# Side chains at the interface of a minibinder and a Saccharibacteria peptidase

The target is a peptidase from Candidatus Saccharibacteria bacterium.

Target sequence: MIGKILIGRVEKIAFPDLGGNILHARIDTGAKTSSIWASETEEVDAGLRVRFMAPGHDVYEDEIIFPHYDRVCISSSMGHKQLRYRIKMPIVMQKRRIMATFTLADRSSQTYPVLIGRSTLHGKFIVDVQLGSPLVEAEKRRLKELQAHIKEEHI

Starting binder sequence: SRREELERRGREIEREVREVDRRVRDAHRRGEQGGTRREREQARRNVRELKRLIRAAQRLIREMKREGVDTEDVEQTKLKAVFTLLAIQ

Folding the sequences together gives this model.
């Protein structure tokens, strides 16, 4: 418990390697490994080329080539197996710099572009579900976009 | 030399980050919270400036690593800029 920081169910995370851009993350003790929304991945000679989120988001402009990456098998809720790339990036959460491991996922239908799992929380944080400021106008807008998208698809 | 050029660029970025950080802290001391159009515009300019500085620091760090130049000072500068950015947002 010495050195552990109290955090909530949702946190702001800054990504120094993505121009310092801030993304909102669901804190999920039910997940072992963190994940982040990436729309483009390509193996190139120098490593794994990645763009995060999607066109129109500021972070998308910060393409990164990761010289070190691997692939892991992830089970979906319906039992399907997925092979996902896994990379490491520094983050700043609660004013602490952490080297975090992320699987790359399509989170285009999720409220939060980032999910923080137990491997990042372990030994560093205690989660209090009463905490975690709701994200103000950006989250409301995102939820409206998702709801509109669902209605459009079912027409 | 190349090392001296890289280190000079690092010191320049550091000076710019300190200046933006000072402006942000001064605004907070005056109680500015983005309630006015002027305050919101200034905050947006500071955010844009910090993001550019963070990206410049990251590019410089990559160059320094390729040349075998110590990156610690620029890494700390980048981290300071990230903390300043978080204080705005």
């Amino acid at each position: 418990m010495i050195g552990k920081i109290l955090i909530g169910r949702v946190e702001k995370i800054a990504f120094p390697d993505l121009g310092g851009n801030i993304l909102h993350a669901r804190i999920d003790t039910g997940a072992k490994t963190s994940s982040i929304w990436a729309s483009e991945t390509e193996e190139v000679d120098a490593g794994l080329r990645v763009r995060f989120m999607a066109p129109g988001h500021d972070v998308y402009e910060d393409e990164i080539i990761f010289p070190h990456y691997d692939r892991v098998c992830i089970s979906s809720s319906m039992g399907h197996k997925q092979l996902r790339y896994r990379i490491k990036m520094p983050i700043v959460m609660q004013k602490r710099r952490i080297m975090a491991t992320f699987t790359l996922a399509d989170r285009s239908s999720q409220t939060y572009p980032v999910l923080i799992g137990r491997s990042t929380l372990h030994g560093k944080f205690i989660v209090d579900v009463q905490l975690g400021s709701p994200l103000v106008e950006a989250e409301k807008r995102r939820l409206k976009e998702l709801q509109a998208h669902i209605k459009e698809e079912h027409i | 030399s190349r090392r001296e050029e890289l280190e000079r660029r690092g010191r320049e970025i550091e000076r710019e980050v300190r200046e933006v950080d000072r402006r942000v802290r001064d605004a907070h001391r005056r109680g500015e919270q983005g309630g006015t159009r002027r305050e919101r515009e200034q905050a947006r300019r500071n955010v844009r400036e910090l993001k550019r500085l963070i990206r410049a620091a990251q590019r410089l760090i990559r160059e320094m690593k390729r040349e075998g130049v110590d990156t610690e000072d620029v890494e700390q500068t980048k981290l300071k800029a990230v903390f300043t950015l978080l204080a705005i947002q």

Every structure and every effect on binding described here is predicted by computation, not measured.

## The acidic contacts of helices 2 and 3

The first design makes the substitutions R55Y/L79I in the starting binder, which serves as the baseline. R55, on binder helix 2, lies against target G19 and forms salt bridges with target D58 and D62, while L79, on helix 3, touches target R97. Predicted affinity is far lower, and the binder finds no reliable placement. Tyrosine cannot replace the positive charge facing the aspartates, a plausible cause, though the two substitutions are not separated here.

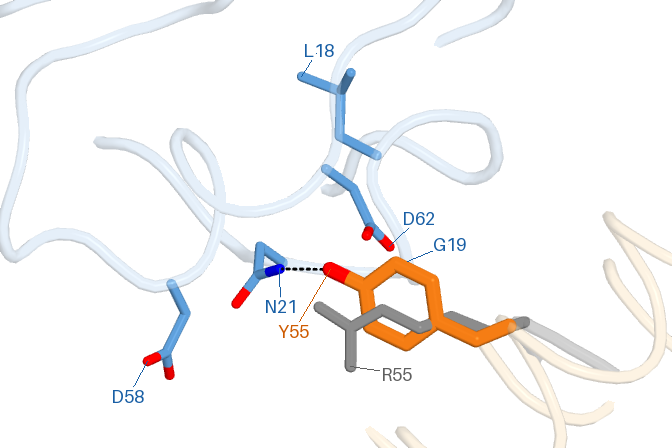
R55Y near target G19, D58 and D62, with the old side chain in gray, the new one in orange and target residues in blue. Throughout, dashed lines are the polar contacts of just the one model drawn; a bond that most other predictions lack is treated as absent in the text.

K78R/L79I changes neighbors on helix 3, where K78 pairs with target D17 and L79 meets target R97. The combination is predicted to diminish binding. Both new side chains keep those partners and also reach target P16, and binder Q58 gains a hydrogen bond to the backbone of D17. These contacts do not explain the decline.

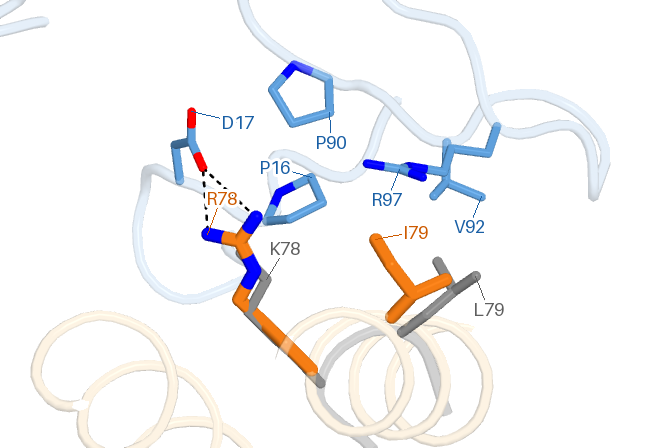
K78R/L79I with target P16, D17, V92 and R97.

In K78L/L86P, leucine replaces the partner of target D17, and proline replaces a leucine nestled among target A14, I22 and V92. Predicted affinity is much lower, with no dependable model of the complex. Either substitution could be responsible: one removes a salt bridge, and the other puts a residue that cannot donate a backbone hydrogen bond into helix 3.

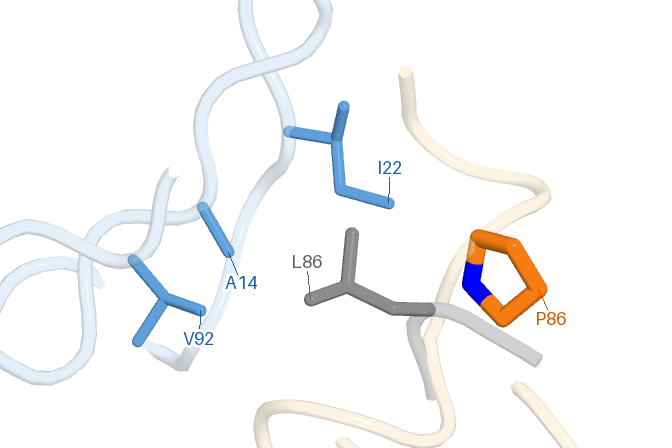
L86P, laid onto the baseline pose, beside target A14, I22 and V92.

R55H alters only the arginine that bridges target D58 and D62. It is predicted to diminish binding sharply, and the binder's position becomes uncertain. Histidine is shorter and mostly uncharged at neutral pH, so arginine's reach and charge probably both matter here.

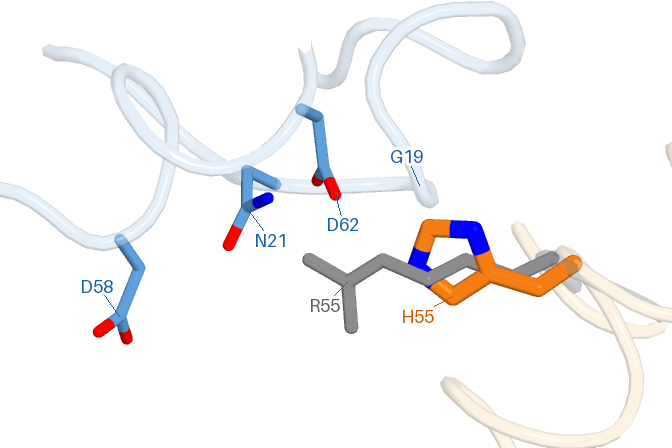
R55H with target G19, N21, D58 and D62.

R55L/L85V takes the same arginine away from the aspartates and shortens L85, which rests against target G20. Again predicted affinity is far lower, and no convincing complex emerges. Leucine offers nothing to a carboxylate, and the loss of R55 may be explanation enough, which leaves the effect of valine unknown.

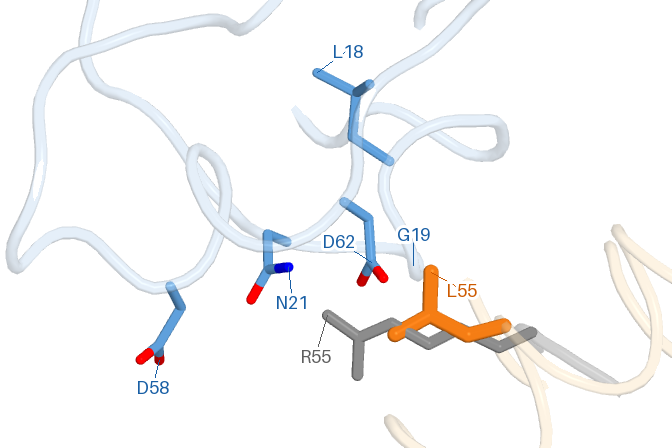
R55L near target G19, D58 and D62.

## The margins and the nonpolar center

Q76E places a negative charge on helix 3, at a glutamine with no lasting target contact. Predicted affinity is essentially unchanged. The glutamate also stays clear of the target, and although binder Q58 gains a hydrogen bond to the backbone of target D17, no benefit follows. The starting sequence remains the baseline.

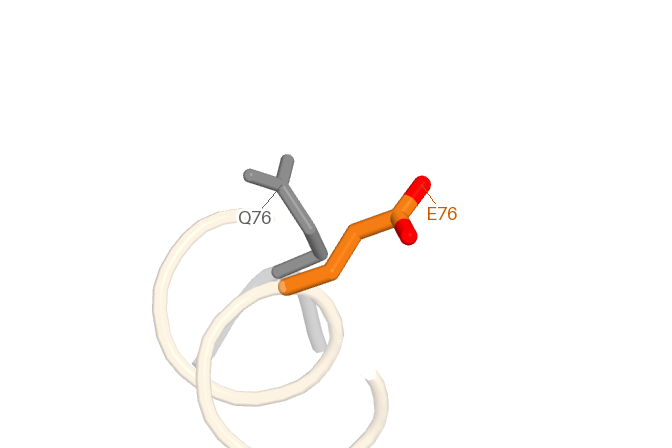
Q76E, with no target residue close enough to draw.

K51E/L79N involves both interface helices. K51 hydrogen-bonds to target N21 and pairs with target D58, and L79 lies along target R97. The pair is predicted to diminish binding greatly, leaving no trustworthy pose. Glutamate may be repelled by D58, and asparagine gives up leucine's nonpolar surface, but their shares cannot be told apart.

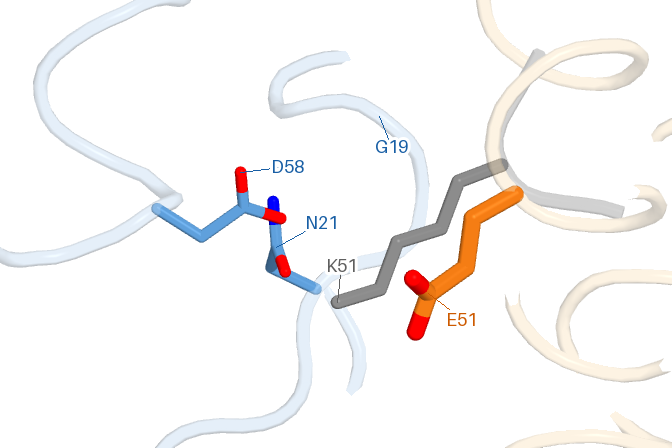
K51E, laid onto the baseline pose, near target G19, N21 and D58.

A43R lengthens a helix 2 residue that makes no steady contact with the target. Predicted affinity stays about the same. The arginine finds no partner either, which suggests that extra positive charge does little this far from the interface.

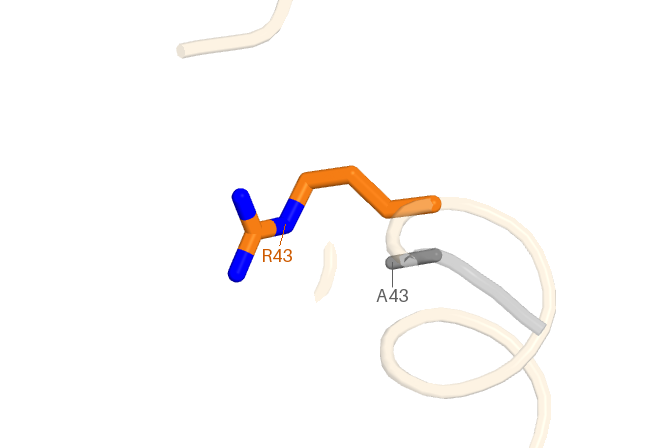
A43R, with no target residue within drawing range.

V82N replaces the helix 3 valine that sits against target P16 and V92. Predicted affinity is far lower, and the binder has no well-defined placement. Between nonpolar side chains, an amide would probably shed water without finding replacement hydrogen bonds.

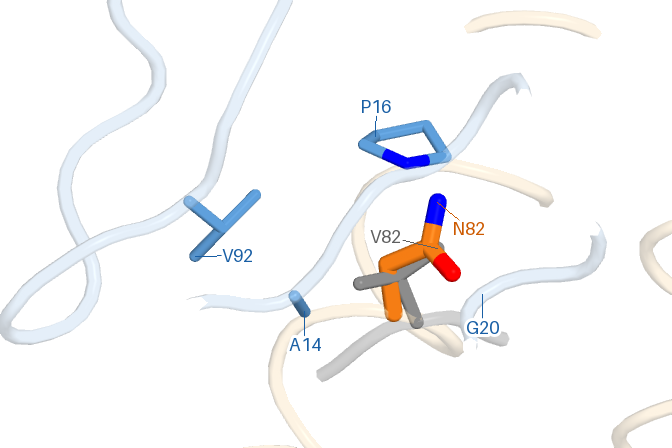
V82N, laid onto the baseline pose, among target A14, P16, G20 and V92.

## Helix 2 and the end of helix 3

R55D/F83Y reverses the charge facing target D58 and D62 and adds a hydroxyl to F83, whose ring touches target V92 and K95. This design is predicted to diminish binding severely and yields no credible complex. Repulsion among the aspartates is a likely reason, so little can be concluded about the tyrosine.

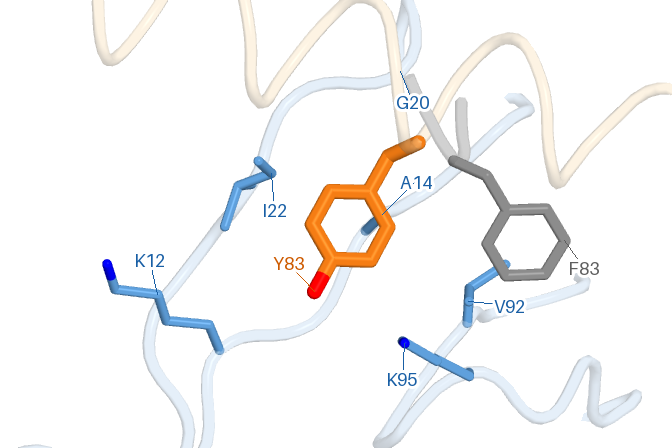
F83Y with target I22, V92 and K95 among its surroundings.

R55H/Q89Y combines histidine in place of the aspartates' partner with tyrosine at the binder's last residue. There, Q89 touches target I22 and makes a backbone hydrogen bond with target K12. Predicted affinity is much lower, and the pose is again unresolved. R55H does this alone, so Q89Y evidently provides no rescue.

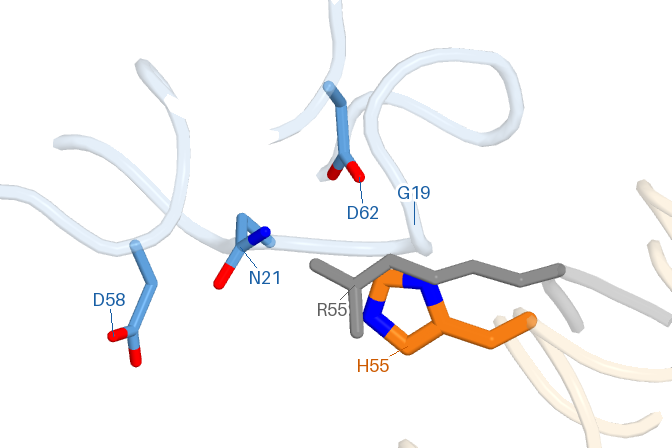
R55H beside target G19, N21, D58 and D62.

K51Y/Q89S replaces the lysine that engages target N21 and D58, along with the glutamine that meets target K12 and I22. Predicted affinity holds roughly level, and the baseline stays. Y51 leans on N21 without the lysine's polar bonds, S89 keeps the backbone hydrogen bond but loses I22, and binder Q58 again bonds to the backbone of target D17. The charge at position 51 thus seems dispensable, and a backbone interaction can outlast a change of side chain.

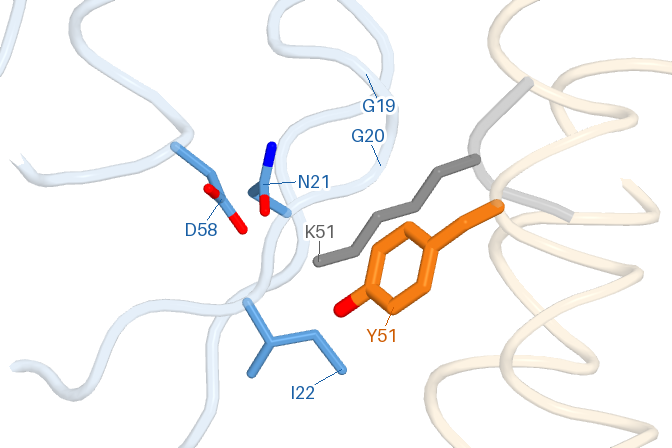
K51Y with target G20, N21, I22 and D58.

R55G/L85V removes the side chain that reaches target D58 and D62 and trims the leucine over target G20. The design is predicted to diminish binding steeply, with no reliable pose. Glycine forfeits the salt bridges and may loosen helix 2, while the contribution of L85V remains hidden.

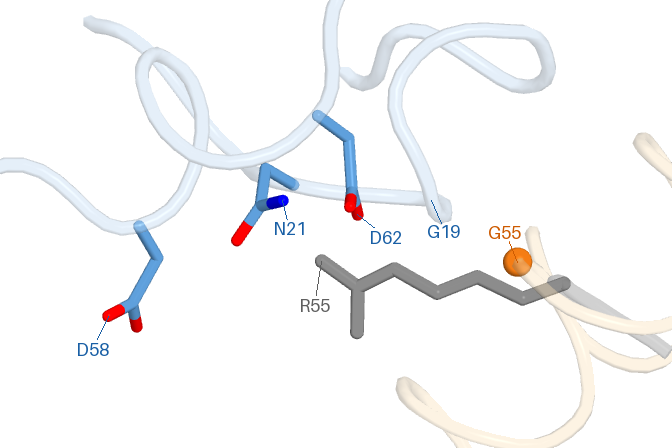
R55G near target G19, D58 and D62.

## Helix 1 and the surface around target P16 and R97

K78W puts a large aromatic ring where lysine pairs with target D17. Predicted affinity is far lower, and the binder does not settle on the target. Lost charge, added bulk or both could account for this.

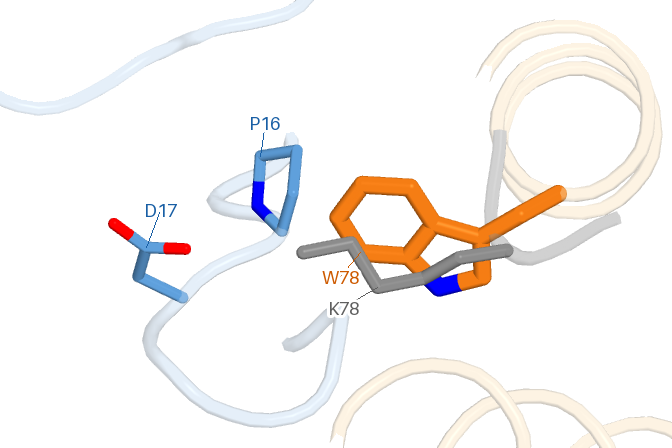
K78W beside target P16 and D17.

G31V adds a side chain in helix 1, at a glycine with no steady target contact. It is predicted to boost binding, and this design becomes the baseline. V31 does not touch the target either, yet the interface shifts: binder K51, R55 and V82 settle against target N21, D62 and G20 respectively, while binder I54 leaves G20. The effect is presumably indirect, perhaps because restricting a flexible backbone alters how the helices sit.

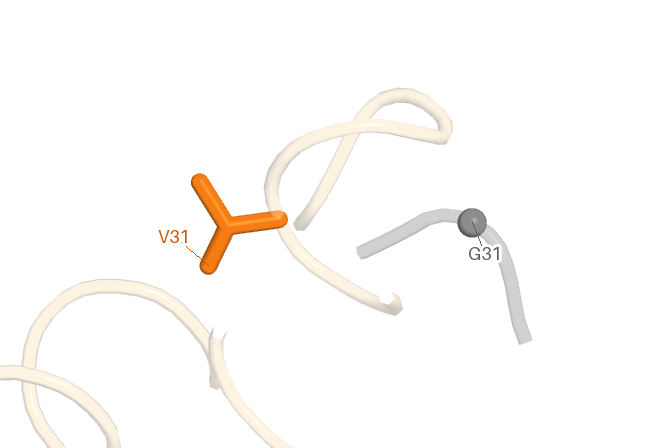
G31V, with the earlier binder laid onto the new pose and no target residue near enough to draw.

L79I is now made alone on the G31V baseline, at the leucine touching target R97. Predicted affinity barely moves, and the substitution is not kept. Isoleucine retains R97 and adds target P16, so either isomer appears to fit. This points toward K78R and R55Y as the costly members of the earlier pairs containing L79I, although those lacked V31.

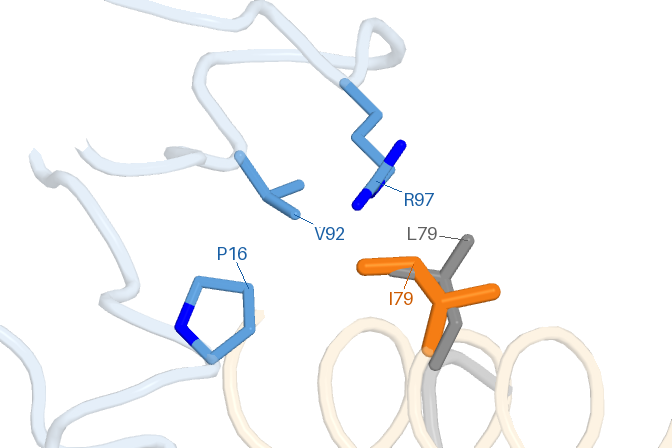
L79I with target P16, V92 and R97.

V82A shrinks the valine that now contacts target P16, G20 and V92. Predicted affinity is higher, and A82 joins V31 in the baseline. Alanine touches only P16, but binder I54 regains target G20, and binder F83 extends to target R96 and R97. A smaller residue may let its neighbors approach more closely, and alanine also suits a helix better than valine. Unlike asparagine, it buries no polar side chain.

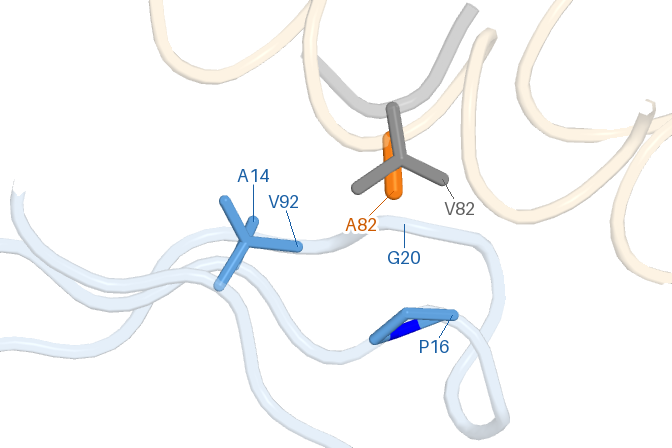
V82A among target A14, P16, G20 and V92.

R62V/F83E replaces binder R62, on helix 2, which only grazes target I64, and F83, which spreads across target V92, K95, R96 and R97. Together they are predicted to boost binding, and both are kept. V62 makes no lasting target contact. E83 still lies against V92 and R97 and forms a salt bridge with R97, while binder Q76 gains a hydrogen bond to R97 and L79 reaches target P16. Charge pairing at R97 is an attractive explanation, but neither substitution is tested alone.

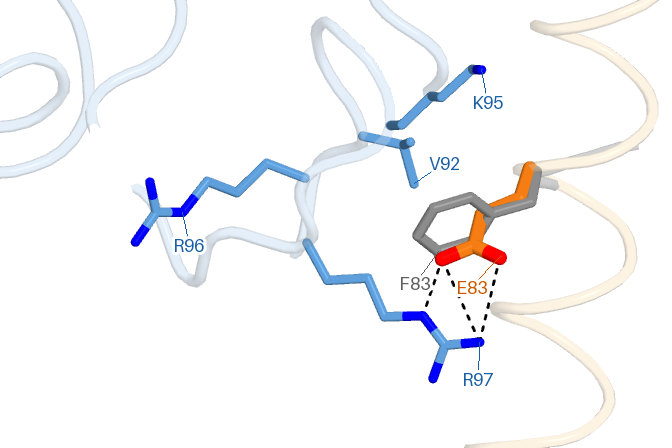
F83E with target V92, K95, R96 and R97.

## The assembled interface

The best design overall carries G31V/R62V/V82A/F83E. Its predicted affinity is far higher than that of the starting binder, and its interface is modelled with confidence.

Final binder sequence: SRREELERRGREIEREVREVDRRVRDAHRRVEQGGTRREREQARRNVRELKRLIRAAQRLIVEMKREGVDTEDVEQTKLKAAETLLAIQ

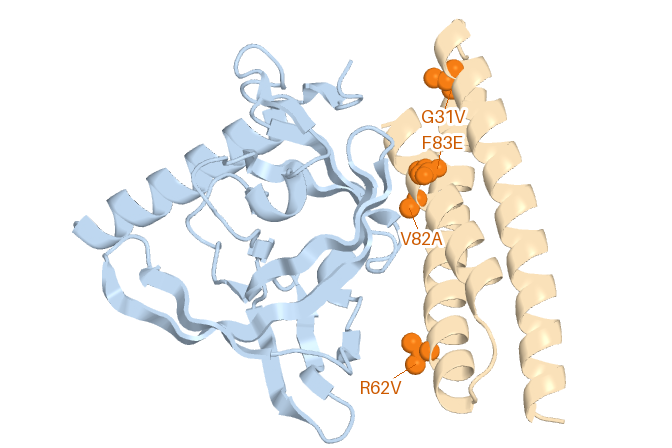
The final complex, with the target in pale blue, the binder in pale orange and the side chains that differ from the start as orange spheres.

The predictions favor positive side chains opposite the target's aspartates. Binder position 55 calls for arginine, which pairs with target D62 in the final model, and every design that replaces it has far lower predicted affinity. Position 78 does best with lysine against target D17; even arginine is doubtful there. Position 51, beside target N21, appears to accept tyrosine as well as lysine.

Between these polar contacts, the predictions favor a close nonpolar fit. Binder I54 and L85 cover the stretch at target G19 and G20, and L86 lies against target I22 and V92, though none of the three is varied alone. Position 82 prefers a small, nonpolar alanine against target P16, and position 79 takes leucine or isoleucine. The best design meets target R97 with glutamate at 83 and glutamine at 76, and holds target K12 through a backbone hydrogen bond from position 89. Away from the interface, valine is favored over glycine at 31.

The predictions argue most clearly against replacing R55, placing tryptophan at 78 or putting asparagine at 82. Glutamate at 51, asparagine at 79, leucine at 78 and proline at 86 are also suspect, although each appears only alongside another substitution.